# A minibinder against a ThiF family adenylyltransferase

The target was a ThiF family adenylyltransferase, possibly a single domain of the full protein. Its binding site combined a largely aromatic helical face with neighbouring loops.

Target sequence: MESYIQGHKVAINALDFSTDIPLVFDRICQKHNIMVLHPYNLGWGGLVTVIAPDSLSLDSLIKPNEEFNEIKIVKYFSNYLKFWGHPQKWIDEILEEYCNEKEKLSPPQLSVGSWIVAGMCTHLLFKIATKREIKKFPEFYFSSINTD

Starting design, a 93-residue helical minibinder: QSYLERFAEFLENFFDDNPNPRLLVELFKQMMKRFERRRPDNGDDEKYDKYREIFEEILEELEENDDSGKTTSEIIARLIEIIEERRDEIEQQ

All structures and outcomes described here were computed, not measured.

At the outset, the binder's first helix lay along target Lys75, Tyr76, Asn79 and Phe83. Its second ran from target Leu56 and Pro138 toward Trp84, and the loop between them met the target stretch beginning at Ser60. Each round altered the working design, meaning the best one so far.

## The second helix

With E26V, predicted binding came out about equal to that of the starting design. Glu26, in the binder's second helix, had rested against target Leu56 and Pro138, and valine did the same, so the charge seemed dispensable. The change was not kept.

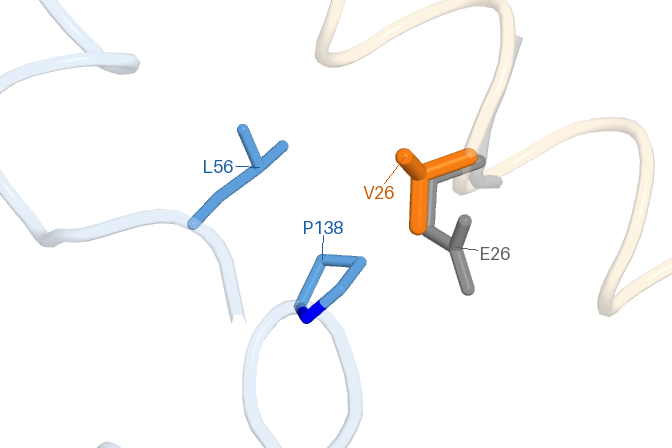
E26V beside target Leu56 and Pro138, with the old side chain gray, the new one orange and target residues blue. Throughout, dashed lines are the polar contacts of just the one model drawn; the description keeps to bonds found in a majority of the models.

R22N+E26D+L27Q was expected to weaken recognition, and the model could not place this binder reliably. Arg22 had only grazed target Leu56, but Leu27 had sat against target Tyr76, Tyr80 and Pro138. A polar amide in that hydrophobic patch was a plausible culprit, though the shortened acid at 26 could have contributed.

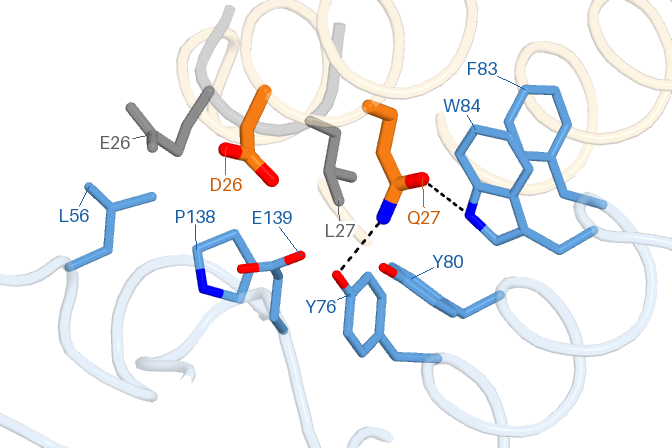
L27Q and E26D with target Leu56, Tyr76, Tyr80 and Pro138.

For Y3L+Q30R+R34T, the affinity prediction was essentially unchanged. In the first helix, Leu3 packed against target Phe83, which tyrosine had merely brushed. In the second, Arg30 kept glutamine's contact with target Glu139 but lost Pro138, while Thr34 stayed on target Trp84. The starting design remained in place.

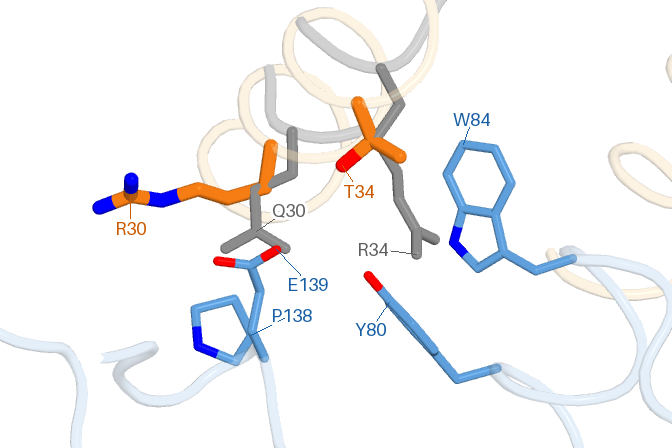
Q30R and R34T near target Tyr80, Trp84, Pro138 and Glu139.

## The fourth helix

The Q92R variant's predicted affinity also stayed about level. Neither side chain made lasting contact with the target from this position in the binder's fourth helix. Far away, binder Asn18 picked up target Lys63 as Pro19 let go of that loop, with no evident consequence.

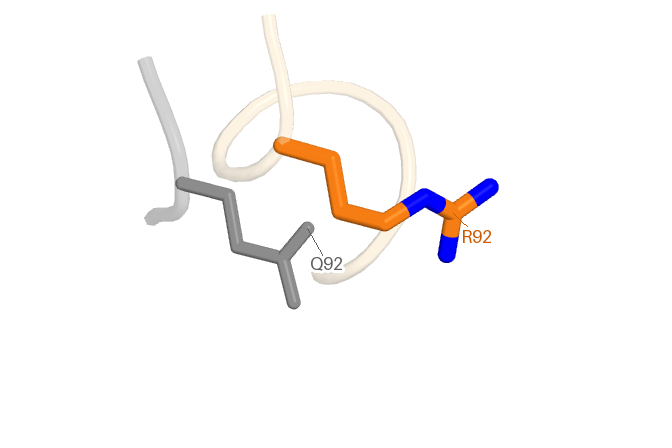
Q92R, with no target residue close enough to be drawn.

## The first helix and the central pocket

With F14L, modelled binding came out much as before. Phe14, in the first helix, had touched target Tyr76 and Asn79, whereas the smaller leucine held neither. Binder Pro19 again lost its contacts, and Asn20 gained a backbone hydrogen bond to target Ser60. The ring appeared inessential here, but the change was not adopted.

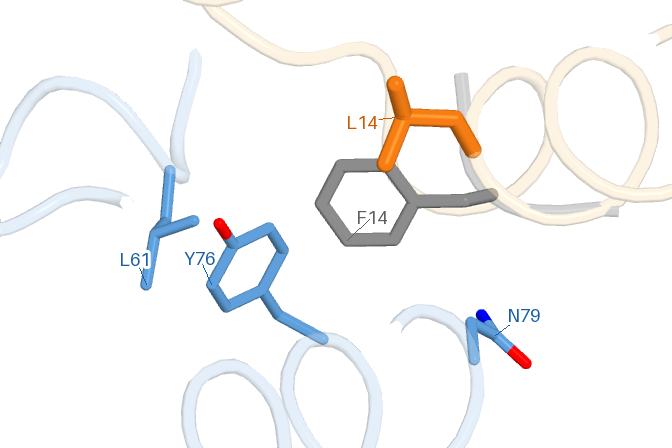
F14L near target Leu61, Tyr76 and Asn79.

Y3L+D17I+L23F was predicted to improve recognition greatly, and became the working design. Leu23, early in the second helix, had contacted target Leu56, Ser60, Phe137 and Pro138. Phenylalanine kept these and also reached Leu61 and Tyr76, apparently filling a mostly hydrophobic pocket more completely.

At the end of the first helix, Ile17 exchanged aspartate's salt bridge to target Lys75 for packing against Lys72, Lys75 and Tyr76, plus a backbone hydrogen bond to Lys72. Binder Asp16 took over the salt bridge, and Leu3 again met target Phe83. The binder's loop also resettled, with Pro19 on target Leu61 and Asn20 bonded to the Ser60 backbone. The gain could not be assigned to any single change.

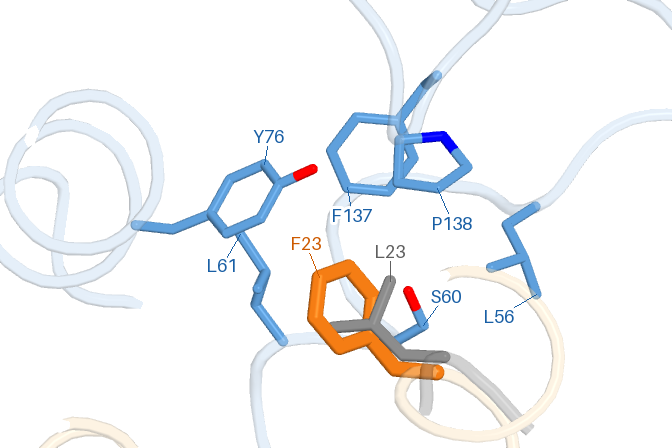
L23F among target Leu56, Ser60, Leu61, Tyr76, Phe137 and Pro138.

For R6I+N18A+L27Q, the prediction was a steep decline, with no dependable binding orientation. Binder Arg6 had hydrogen-bonded to the backbone of target Phe83, and Asn18 to target Glu66, bonds that isoleucine and alanine side chains cannot make. Glutamine again replaced leucine beside target Tyr76 and Tyr80, which strengthened the suspicion against it without isolating it.

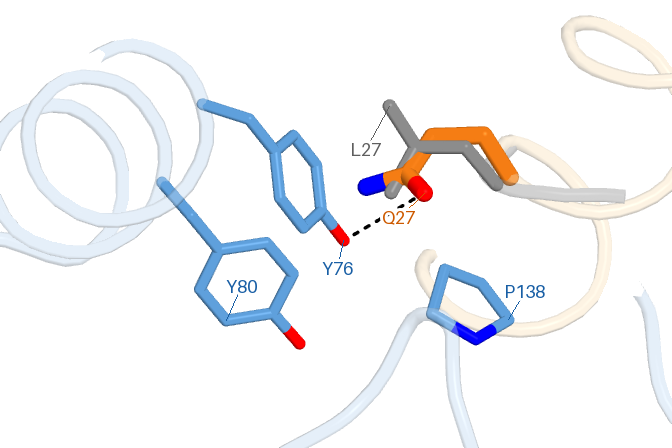
L27Q beside target Tyr76, Tyr80 and Pro138.

The F23Y variant's computed affinity sank far below that of the working design. Tyrosine retained target Leu56 and Ser60 but lost Leu61, Tyr76, Phe137 and Pro138, while binder Ile17 slipped off target Lys72 and Lys75. Since only a hydroxyl had been added, the pocket probably lacked either room or a bonding partner for it.

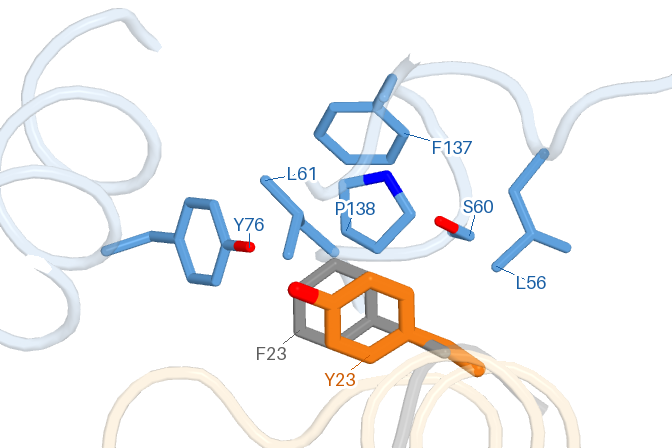
F23Y with target Leu56, Ser60, Leu61, Tyr76, Phe137 and Pro138.

## The connecting loop and the aromatic face

With N13E+D16Y+P19F, predicted binding came out far weaker. In the first helix, Glu13 still touched target Asn79 but lacked asparagine's hydrogen bond, and Tyr16 gave up the salt bridge to target Lys75 with nothing in exchange. Phe19 contacted target Leu61, just as proline had. The lost polar bonds may have mattered, as may a looser loop without proline.

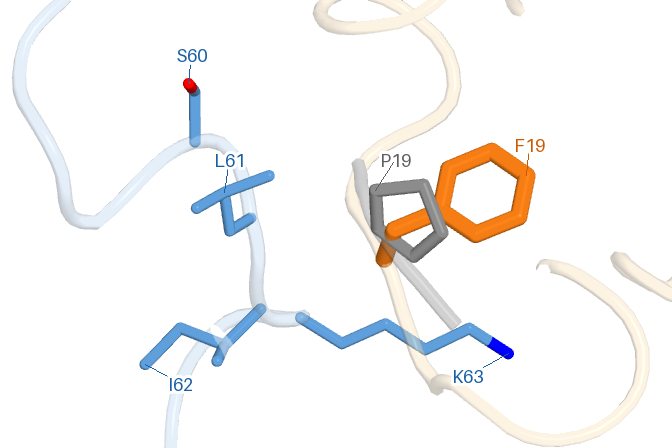
P19F near target Ser60, Leu61, Ile62 and Lys63.

F10N+I17Y+M31F was expected to impair recognition severely, and no convincing complex emerged. Binder Phe10 had covered target Asn79, Tyr80 and Phe83, a surface that small, polar asparagine would cover poorly. Larger rings might also have crowded position 17, by target Tyr76, and position 31, where methionine had fitted among target Tyr80, Phe83 and Trp84.

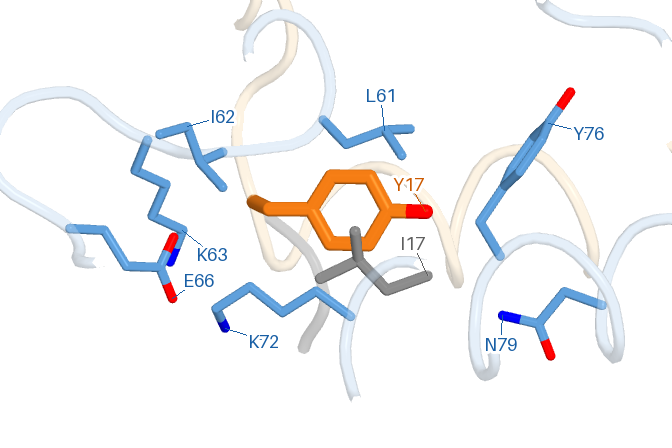
I17Y near target Leu61, Lys72, Tyr76 and Asn79.

For F7M, the affinity prediction improved, and the change was carried forward. Both side chains packed from the first helix onto target Phe83, and binder Gln30 lost touch with target Pro138, so the contacts did not explain the gain. Flexible methionine may simply have fitted the ring more comfortably.

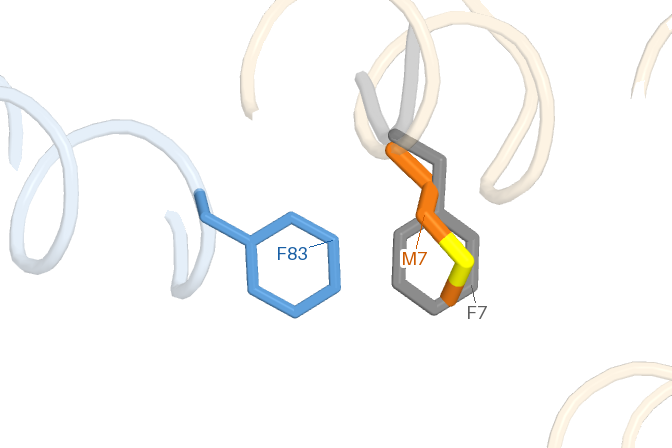
F7M against target Phe83.

The I17M+R22Y+R34F variant's predicted affinity stayed about level, and it was not retained. Met17 kept target Lys75 and Tyr76, left Lys72, and gained Leu61 and a backbone hydrogen bond to Lys63. Tyr22, like arginine, hardly reached the target, and Phe34 remained on target Trp84. Binder Asp16 lost its salt bridge, suggesting that this bond could be compensated for.

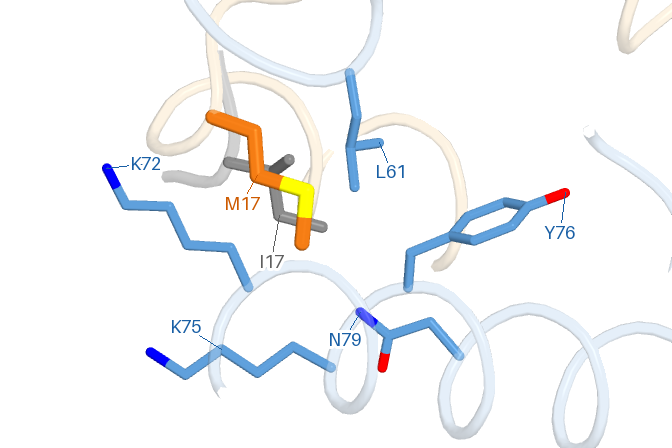
I17M among target Leu61, Lys72, Lys75 and Tyr76.

With I17V+Q30H+R34W, modelled binding came out much weaker. Val17 preserved the backbone bond to target Lys72 but none of isoleucine's packing. His30 touched target Pro138 as well as Glu139, and Trp34 stayed on target Trp84. Too short a side chain at 17 was the most visible defect, although the new rings could have shared responsibility.

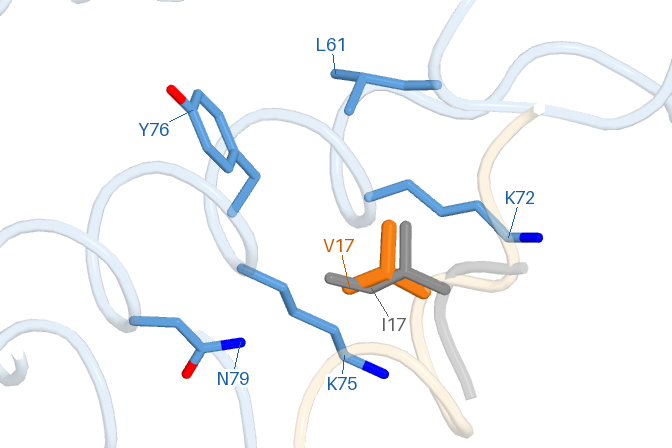
I17V near target Lys72, Lys75 and Tyr76.

## The loop and the second helix

N20T was predicted to leave recognition about unaltered, and was set aside. In the binder's loop, threonine kept asparagine's packing and backbone bond with target Ser60, and its hydroxyl added a bond to that residue's backbone. Binder Ile17 meanwhile stopped packing against target Lys72, perhaps offsetting the addition.

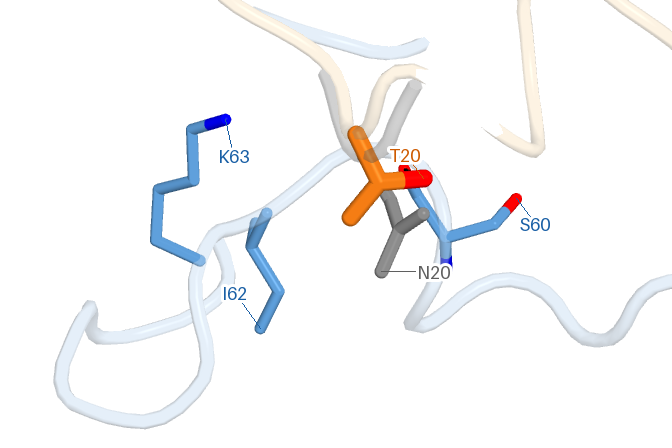
N20T beside target Ser60, Ile62 and Lys63.

For L27P, the prediction was a decline in affinity. Proline held target Pro138 but lost Tyr76 and Tyr80, and binder Phe23 and Glu26 both came away from target Leu56. Proline is short and lacks the amide hydrogen a helix needs, so it probably both underfilled the patch and distorted the second helix.

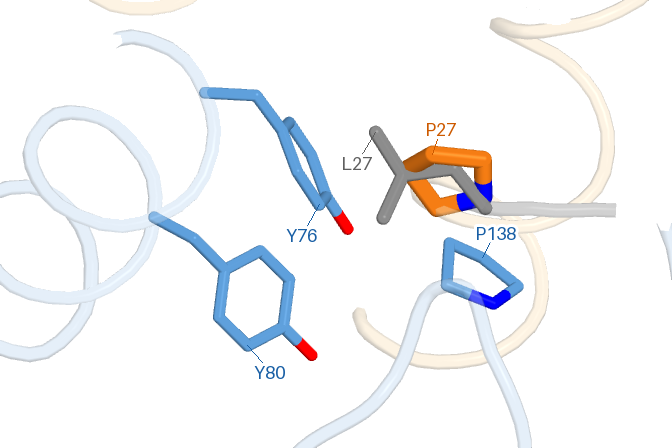
L27P with target Tyr76, Tyr80 and Pro138.

The N20T+E26V+F35Y variant's predicted affinity rose, making it the working design. Thr20 again added its bond to target Ser60. Val26 touched target Leu56 and Pro138, where glutamate had by then reached only Leu56, and Tyr35, like phenylalanine, just skimmed target Trp84. Binder Asn18 regained its bond to target Glu66, and Gln30 returned to target Pro138.

N20T and E26V had each made little difference alone, the latter on the starting design, and F35Y was never tested separately. Small effects may have added up.

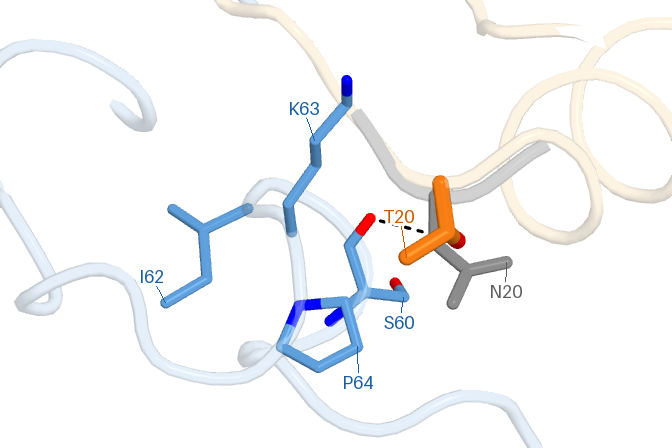
N20T near target Ser60, Ile62, Lys63 and Pro64.

With F14Y+F23E+Q30R, computed binding came out far weaker, and the binder found no trustworthy placement. Tyr14 added a hydroxyl where phenylalanine had met target Tyr76, and Arg30 replaced a glutamine bonded to the backbone of target Glu139. The likeliest cause, though unproven, was Glu23, which put a charge where the pocket had held a hydrophobic ring.

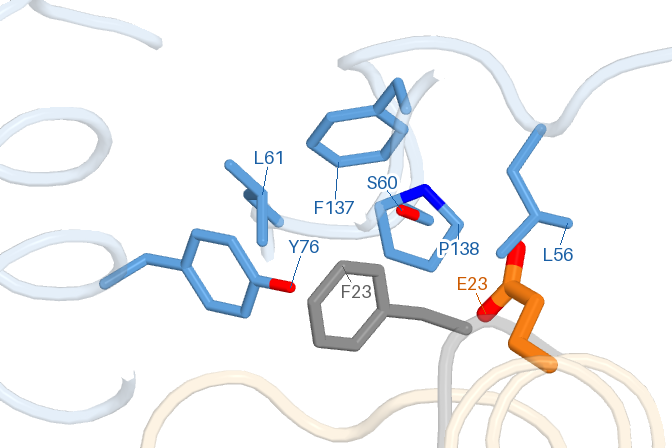
F23E with target Leu56, Ser60, Leu61, Tyr76, Phe137 and Pro138.

## What the target wants

The best design overall carried Y3L+F7M+D17I+N20T+L23F+E26V+F35Y. It was predicted to bind far better than the starting design, through a confidently modelled interface.

Final sequence: QSLLERMAEFLENFFDINPTPRFLVVLFKQMMKRYERRRPDNGDDEKYDKYREIFEEILEELEENDDSGKTTSEIIARLIEIIEERRDEIEQQ

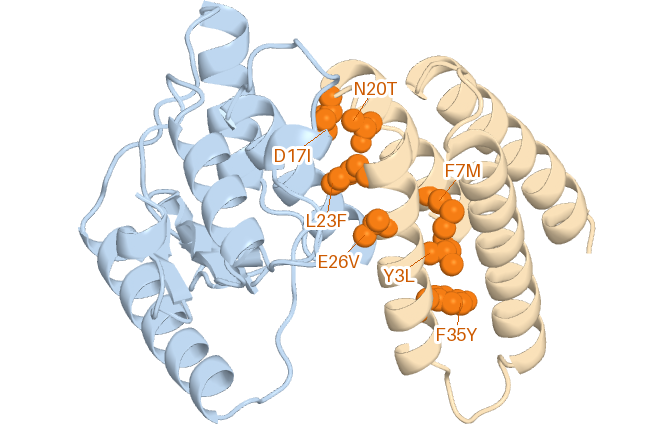
The whole final complex, with the target pale blue, the binder pale orange and side chains that differ from the start as orange spheres.

The predictions favored a hydrophobic centre on the binder: phenylalanine at 23, in the pocket lined by target Leu56, Leu61, Tyr76, Phe137 and Pro138, and leucine at 27, against target Tyr76 and Tyr80. Binder position 17 seemed to need enough aliphatic length to reach target Lys75 and Tyr76, as isoleucine and methionine did. Around target Phe83, methionine was preferred to phenylalanine at binder position 7, with Leu3, Phe10 and Met31 completing the cover.

At the edges, the favored design kept polar links from binder Arg6, Asn13, Asp16, Asn18, Thr20 and Gln30, though none was shown to be essential alone. Binder positions 26 and 34 accepted differing side chains, and position 92 lay off the interface.

The clearest things to avoid, according to the predictions, were tyrosine at binder position 23 and proline at 27. Combined changes also argued, less firmly, against a charge at 23, polar residues at 10 or 27, and valine or tyrosine at 17.